Swapping side chains on an antibody against a Microvirus nonstructural protein

The target was a nonstructural protein from Microvirus, possibly just one domain of it: MNIKVYAIRDICTGYMTPTFEINDAVAIRNFEHAVTSVDSVLRSHASDFDLFRIGQYDSDTGRMMPVEMPILLRSGKDVLLDA

The starting antibody Fv, numbered sequentially along each chain: VH: DVQLQESGPSLVKPSQTLSLTCSVTGDLFRVNGWSWIRKFPGNRLEYMGYVENKENIEYNPSLKSRISITRDTSKNQYYLDLNSVTTEDTATYYCANTTGDYWGQGTLVTVSA VL: DIVLTQSPATLSVTPGNSVSLSCRASQSLIVALHWYQQKSHESPRLLIKFIKTLESGIPSRFSGSGSGTDFTLSINSVETEDFGMYFCQQSYDDPKTFGGGTKLEIK

The predicted pose of the binder on its target:
């Protein structure tokens, strides 16, 4: 089963620890929740963070397959403007 | 900023292959893949497929094995090949990035004898 | 394939009045529903991404709402430049699909 691999990019420090989700919609929803949470550093500095898809993980073989370039899915600035 | 431009023939005969090129220029940092969409007479849009990398190429099943979407990243060009066309493939063809922020101007392709 | 059903097919409105356009999905999209405008002789233009996120440069009179399978594009105080076609599009699952569109007529 191929699971998608995502990372939040901090403009100041680079890509954070990756996470795994079944598709982009779930990853985006989770990112939007994190950015709008009152207790999250992502909320207080939302414009510094963007969500990217960075690869795939095959849970049958254990292989990681990176994308050629990180794919921007959602900007924290845009999430903040919606809230 | 990113700019897309479709190029290719405006007239194709039935049973031939329709081949289009999408040329991309500008800042590609935030672009995450390329797609082909077509608009039929009567304002119906069809998402034909997309390419993000060698391992993530998706085609609309309605086009079955007739469609091929490929890329040449060294030229920033993306290609559509549609085999065995009929008059029902007459449409305006667009390239766009997969998130839909950037679109080409569209090119009308007429399939007729 | 995920089917998107838009209603009404045509909507006539006097400028200054507000309208709502409906898009219904054959299954849950979570957040992966987007709205496009296409005016005559133009390429489609992304208005709203992920249900409610307004694309840069789009007037604030446009807004999106909904969840799951039932989504709405609202235009507050329609202006004459808003005439044209409106499409919803899903990116939850492949193939990506468009709705059949709603034609907004201002007269």
């Amino acid at each position: 089963m191929n699971i998608k691999v995502y990372a939040i990019r901090d403009i100041c420090t680079g890509y954070m620890t990756p996470t795994f989700e079944i598709n982009d919609a779930v990853a985006i929803r989770n990112f939007e929740h994190a950015v709008t949470s009152v207790d999250s550093v992502l909320r207080s500095h939302a414009s510094d963070f963007d969500l990217f898809r960075i690869g795939q993980y095959d849970s049958d073989t254990g292989r990681m397959m990176p994308v050629e370039m990180p794919i921007l899915l959602r900007s924290g600035k845009d999430v903040l403007l919606d809230a | 900023d990113v700019q897309l431009q479709e190029s290719g023939p405006s007239l194709v005969k039935p049973s031939q292959t329709l081949s289009l090129t999408c040329s991309v220029t500008g800042d590609l940092f935030r672009v995450n893949g390329w797609s082909w969409i077509r608009k039929f007479p009567g304002n119906r849009l069809e998402y034909m497929g997309y390419v993000e990398n060698k391992e993530n190429i998706e085609y609309n099943p309605s086009l079955k094995s007739r469609i091929s979407i490929t890329r040449d990243t060294s030229k920033n060009q993306y290609y559509l090949d549609l085999n065995s066309v009929t008059t029902e493939d007459t449409a305006t063809y667009y390239c766009a990035n997969t998130t839909g922020d950037y679109w080409g101007q569209g090119t009308l392709v007429t399939v007729s004898a | 394939d995920i089917v998107l059903t838009q209603s009404p097919a045509t909507l006539s409105v006097t400028p200054g009045n507000s309208v709502s356009l409906s898009c219904r999905a054959s299954q849950s999209l979570i957040v992966a529903l987007h709205w496009y405008q296409q005016k005559s002789h133009e390429s489609p233009r992304l208005l709203i991404k992920f249900i409610k996120t307004l694309e840069s440069g789009i007037p604030s009179r446009f807004s999106g709402s909904g969840s799951g399978t039932d989504f709405t594009l609202s235009i507050n105080s329609v202006e004459t430049e808003d005439f044209g076609m409106y499409f919803c599009q899903q990116s939850y699952d492949d193939p990506k699909t468009f709705g059949g569109g709603t034609k907004l007529e201002i007269k």

All structures and binding effects here were predicted from computer-generated interfaces, and none was measured.

In the computational screen, light-chain p.Lys52Glu was predicted to weaken binding. Lys52, in CDR-L2, had only grazed target Asp82, and the mutant could not be placed on the target with confidence. Putting a negative charge near an aspartate may have caused repulsion. The starting design remained the baseline, the best design so far.

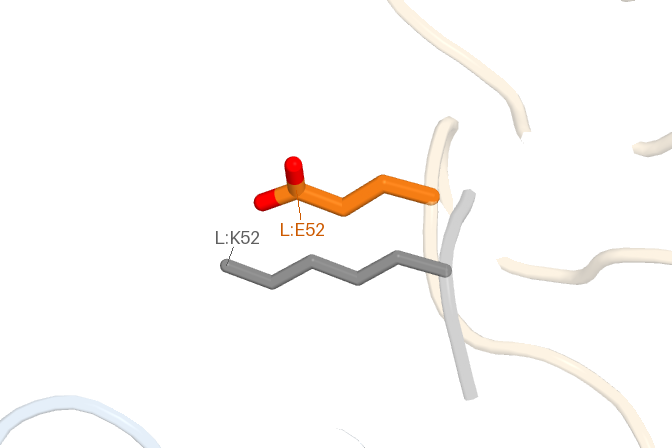
Light-chain p.Lys52Glu, with no target residue near enough to draw; close-ups show the old side chain in gray, the new in orange and target residues in blue. Here and below, any dashes link polar atoms that lie close in one sampled model; only those that persist from model to model count as bonds in the text.

The modelled interface for light-chain p.Thr53Ile was likely worse than the baseline's. This CDR-L2 threonine had hydrogen-bonded to target Arg74 and Asp82 while resting against Asp78 and Asp82. The mutant gave no reliable pose, but isoleucine lacks a hydroxyl and probably suited such charged neighbors poorly. Thr53 stayed.

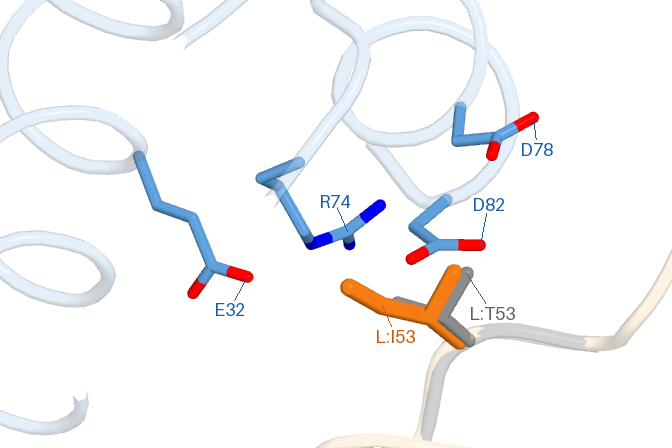
Light-chain p.Thr53Ile, laid onto the earlier design's pose, with target Glu32, Arg74, Asp78 and Asp82.

Introducing light-chain p.Ile30Phe + p.Lys52Arg + p.Tyr92Arg lowered predicted affinity. Ile30 in CDR-L1 had lain against target Ala25 and Arg29, Tyr92 in CDR-L3 against Ala25, and Lys52 at the fringe of Asp82. With three swaps and an uncertain pose, no single cause could be identified, and all three were dropped.

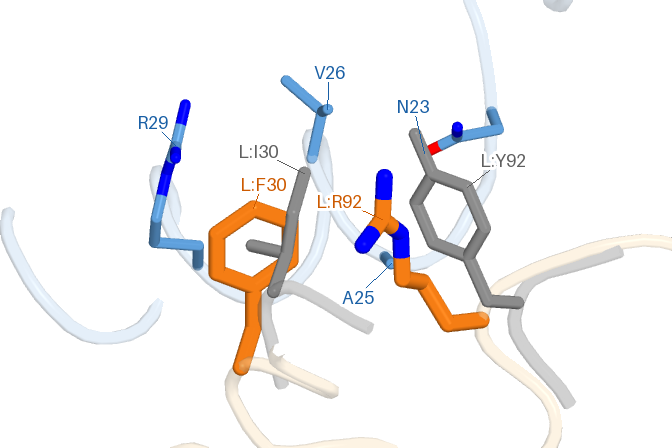
Light-chain p.Ile30Phe + p.Tyr92Arg, with target Asn23, Ala25, Val26 and Arg29.

With light-chain p.Phe50Trp swapped in, the antibody ended up a stronger predicted binder. Phe50, in CDR-L2, had packed against target Ile28 and Arg74. Tryptophan kept the Ile28 contact and, in this model, traded the Arg74 packing for a hydrogen bond to the backbone of Leu73. Its ring NH, which phenylalanine lacks, plausibly explained the gain. Heavy-chain Asn32 also picked up target Met69, and heavy-chain Asn56 reached Gln56. This mutant became the baseline.

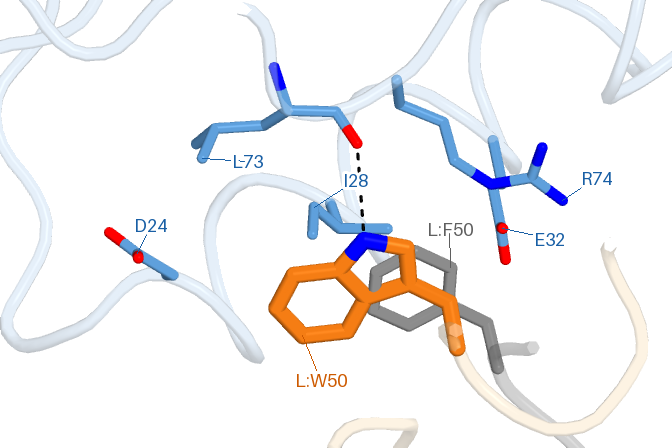
Light-chain p.Phe50Trp, with target Asp24, Ile28, Glu32, Leu73 and Arg74.

Binding was evaluated for light-chain p.Ile30Trp, which hurt it badly in the prediction. Isoleucine had sat against Ala25 and Arg29 on a target helix, whereas the mutant found no convincing placement. The bulky double ring may not have fitted against that surface, and the swap was discarded.

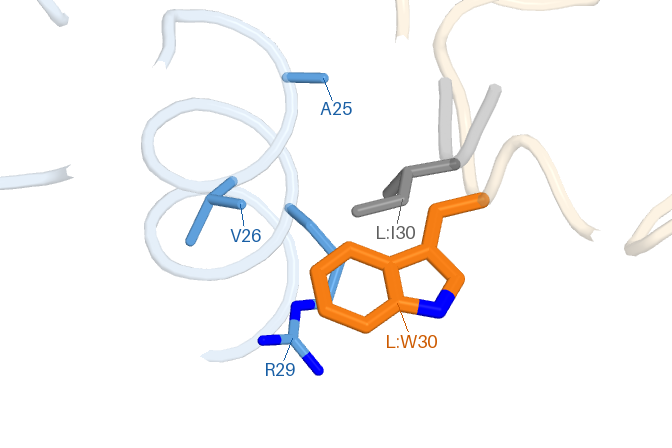
Light-chain p.Ile30Trp, with target Ala25, Val26 and Arg29.

When introduced into the baseline, light-chain p.Val31Trp severely impaired predicted binding. This CDR-L1 valine had nestled against target Ala25 and Ile28. Again the pose was uncertain, though a space suited to valine could easily have been too tight for tryptophan. Val31 was retained.

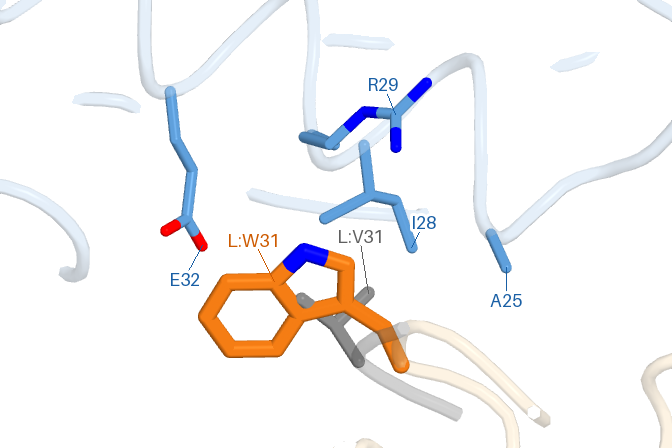
Light-chain p.Val31Trp, with target Ala25, Ile28, Arg29 and Glu32.

In the screen, heavy-chain p.Asn53Ser was predicted to strengthen binding. Asn53, in CDR-H2, had only brushed target Pro66 and Val67. Serine hydrogen-bonded to the Pro66 backbone and packed against Val67. Nearby, heavy-chain Glu52 gained a backbone-to-backbone hydrogen bond with target Glu68 and contact with Ile71, while heavy-chain Asn56 bonded to the Met65 backbone. The smaller residue seemed to let the whole loop settle closer, and it was carried forward.

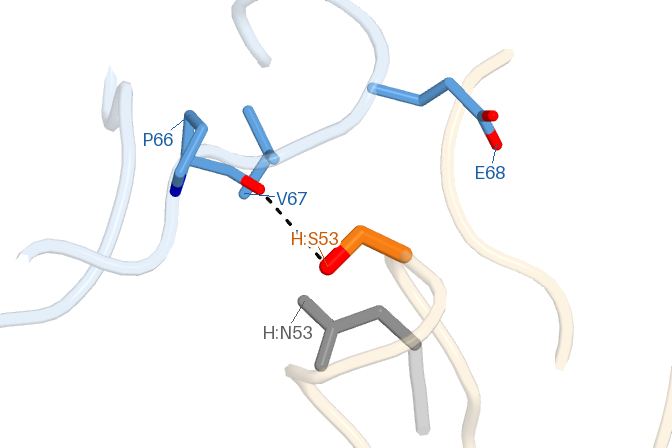
Heavy-chain p.Asn53Ser, with target Pro66, Val67 and Glu68.

The computed interface for heavy-chain p.Lys54Pro was likely poorer than the baseline's. Lys54 had no consistent target contact, and proline just skimmed Glu68. Its CDR-H2 neighbors suffered, however: Glu52 lost its backbone bond to target Glu68, and Ser53 lost its hold on Pro66 and Val67. Proline restricts backbone geometry and probably bent the loop out of position, so even a residue that touched little could matter. Lys54 stayed.

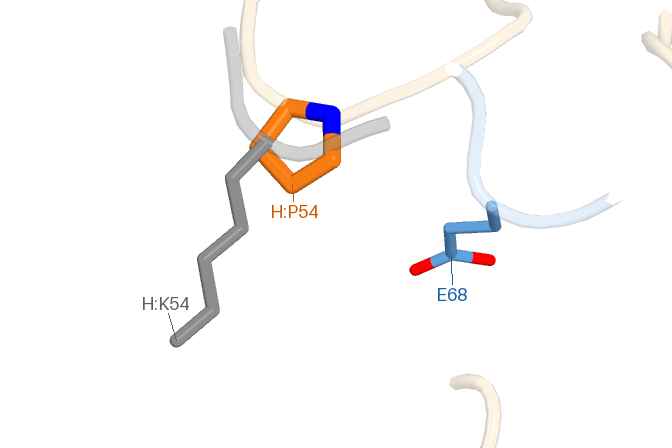
Heavy-chain p.Lys54Pro, with target Glu68.

Introducing heavy-chain p.Asn56Leu raised predicted affinity. This CDR-H2 asparagine had packed against target Gln56 and Met65, with hydrogen bonds to Gln56 and the backbones of Met65 and Pro66. Leucine gave up those bonds but kept the packing and extended it to Val67, while light-chain Trp50 gained packing against target Leu73. Covering the greasy methionine and valine was apparently worth more than polar bonds that water could also supply. Leu56 joined the baseline.

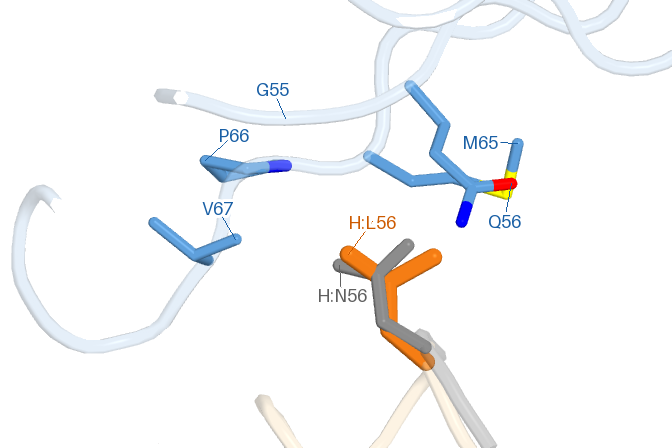
Heavy-chain p.Asn56Leu, with target Gly55, Gln56, Met65, Pro66 and Val67.

With light-chain p.Ala32Met swapped in, the antibody ended up a far weaker predicted binder. Ala32, in CDR-L1, had scarcely met target Ala25, and methionine reached Asp24, Ala25 and Ile28. Yet light-chain Val31 lost Ala25, and light-chain Tyr92 lost its packing and backbone hydrogen bond with target Asn23. The longer side chain probably acted as a wedge, making its own contacts at its neighbors' expense. It was not kept.

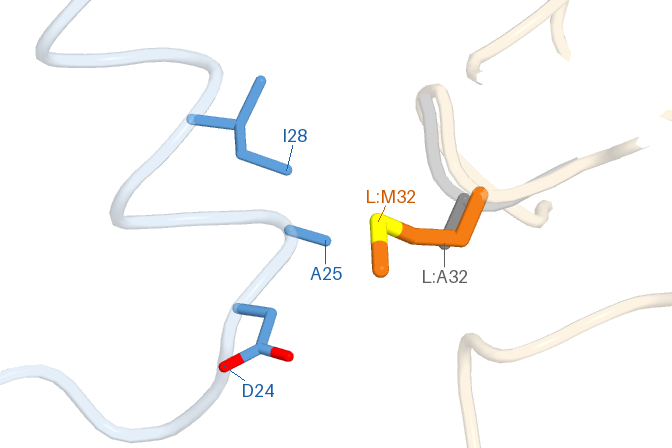
Light-chain p.Ala32Met, with target Asp24, Ala25 and Ile28.

Binding was evaluated for heavy-chain p.Glu52Leu + p.Thr98Tyr + p.Thr99Asn, which helped it in the prediction. Leu52 forfeited the glutamate's salt bridge to target Arg53 but preserved the Val67 and Ile71 packing and the backbone bond to Glu68. In CDR-H3, Thr98 had been marginally in touch with target Arg53, and Thr99 with Ile71 and Leu72. Tyr98 now hydrogen-bonded to Asp24 and leaned on Ile71, while Asn99 bonded to the Leu72 backbone.

Elsewhere, heavy-chain Leu56 gained target Gly55, heavy-chain Glu55 lost Met65, and light-chain Trp50 lost its Leu73 packing. Better hydrophobic cover and new hydrogen bonds may have outweighed the losses, but no swap could be credited alone. All three entered the baseline.

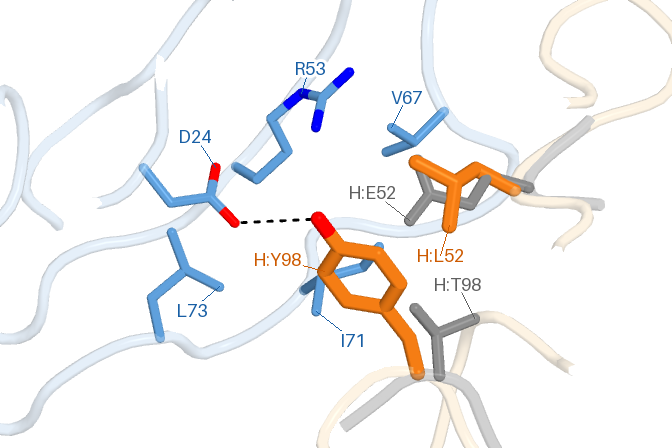
Heavy-chain p.Glu52Leu + p.Thr98Tyr, with target Asp24, Arg53, Val67, Ile71 and Leu73.

When introduced together, heavy-chain p.Glu55Asp + p.Tyr98Ile and light-chain p.Ile30Phe impaired predicted binding. Glu55, in CDR-H2, had formed a salt bridge with target Arg63, whereas the shorter aspartate only grazed Met65. Ile98 still touched Ile71 but could not make tyrosine's hydrogen bond to Asp24. Phe30 added Val26 to the existing Arg29 contact, heavy-chain Phe29 gained target Met69, and heavy-chain Leu56 lost Gly55. The missing polar links were plausible culprits, though the swaps were not separated. The baseline stood.

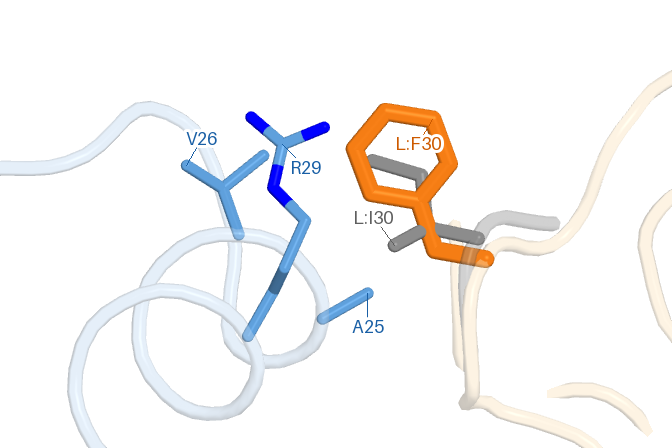
Light-chain p.Ile30Phe, with target Ala25, Val26 and Arg29.

In the screen, light-chain p.Val31Thr was predicted to leave binding about unchanged. Valine had packed against target Ala25 and Ile28, while the similarly sized but more polar threonine only brushed Ile28 and Glu32. Light-chain Ile30 gained target Val26, and light-chain Lys52 bonded to the Asp82 backbone, perhaps compensating. Taken with the tryptophan mutant, this suggested that size mattered more than polarity here. The baseline kept valine.

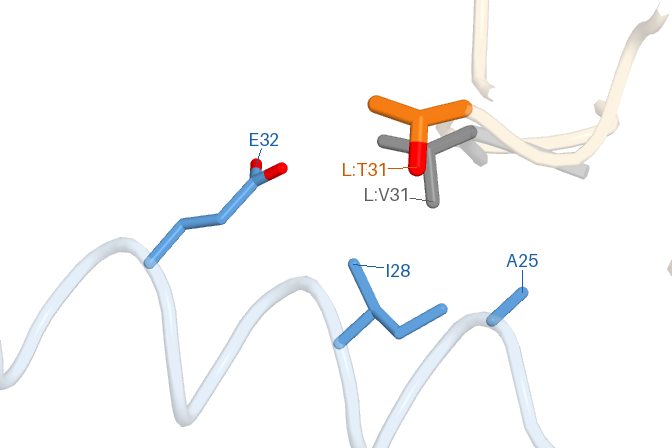
Light-chain p.Val31Thr, with target Ala25, Ile28 and Glu32.

The modelled interface for heavy-chain p.Leu52Tyr + p.Leu56Asn with light-chain p.Trp50Phe was likely far worse than the baseline's. Tyr52 retained leucine's contacts and added packing and a hydrogen bond with target Arg53. Asn56 recovered its hydrogen bonds but no longer packed against Gly55, Met65 or Val67. Phe50 touched Ile28, Leu73 and Arg74 without bonding to the Leu73 backbone. Light-chain Val31 also lost target Ala25, while light-chain Lys52 gained a bond to the Asp82 backbone. Undoing two earlier gains probably contributed, leaving the tyrosine's own effect unknown. None of the swaps was kept.

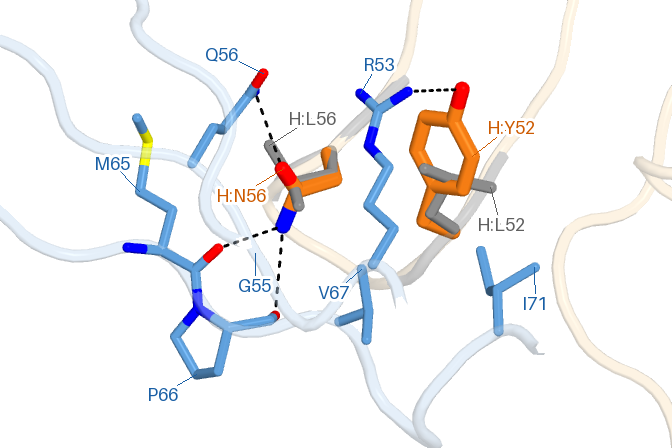
Heavy-chain p.Leu52Tyr + p.Leu56Asn, with target Arg53, Gly55, Gln56, Met65, Pro66, Val67 and Ile71.

Introducing light-chain p.Trp50Met lowered predicted affinity. Methionine packed against target Ile28 and Arg74, as tryptophan did in this baseline, but lost the hydrogen bond to the Leu73 backbone. Like phenylalanine, it had no side-chain donor, which supported the idea that the ring NH mattered. Trp50 stayed.

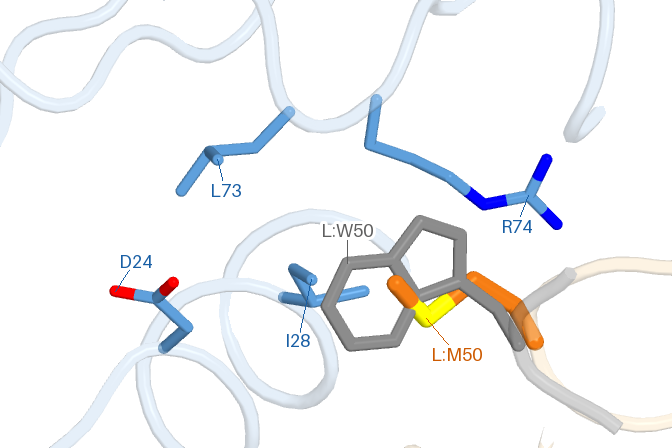
Light-chain p.Trp50Met, with target Asp24, Ile28, Leu73 and Arg74.

The best design overall carried heavy-chain p.Glu52Leu + p.Asn53Ser + p.Asn56Leu + p.Thr98Tyr + p.Thr99Asn and light-chain p.Phe50Trp. It had a confidently modelled interface and was predicted to bind far better than the start.

Its sequence: VH: DVQLQESGPSLVKPSQTLSLTCSVTGDLFRVNGWSWIRKFPGNRLEYMGYVLSKELIEYNPSLKSRISITRDTSKNQYYLDLNSVTTEDTATYYCANYNGDYWGQGTLVTVSA VL: DIVLTQSPATLSVTPGNSVSLSCRASQSLIVALHWYQQKSHESPRLLIKWIKTLESGIPSRFSGSGSGTDFTLSINSVETEDFGMYFCQQSYDDPKTFGGGTKLEIK

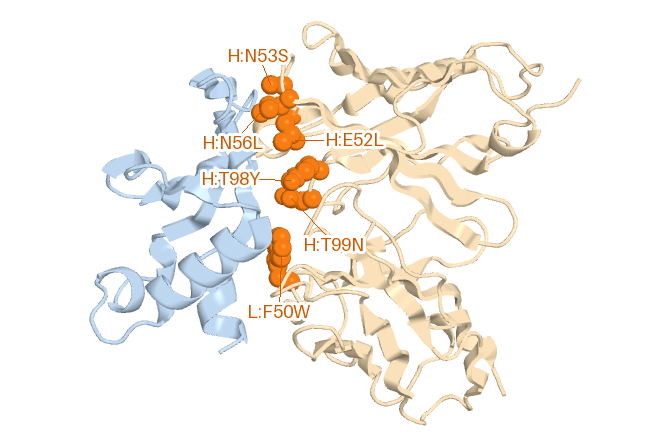
The whole final complex, with the target in pale blue, the antibody in pale orange and side chains that differ from the start as orange spheres.

For this target, the predictions favored a heavy chain that combined hydrophobic packing with backbone hydrogen bonds along the stretch from Met65 to Leu72. That meant a small serine at heavy-chain position 53 and leucine at 56, with Leu52, Tyr98 and Asn99 supported as a group. Heavy-chain Asn32 covered target Met69 and Ile71, while heavy-chain Glu55 and Arg71 formed salt bridges with target Arg63 and Glu68, though none of these was tested alone.

On the light chain, the predictions favored tryptophan at 50, to pack against target Ile28 and bond to the Leu73 backbone, and threonine's hydroxyl at 53 for target Arg74 and Asp82. The helix around target Ala25 suited modest side chains at light-chain positions 30 to 32, with Tyr92 alongside at target Asn23. The models argued against tryptophan at light-chain 30 or 31, methionine at 32, glutamate at 52 and isoleucine at 53, and against proline at heavy-chain 54.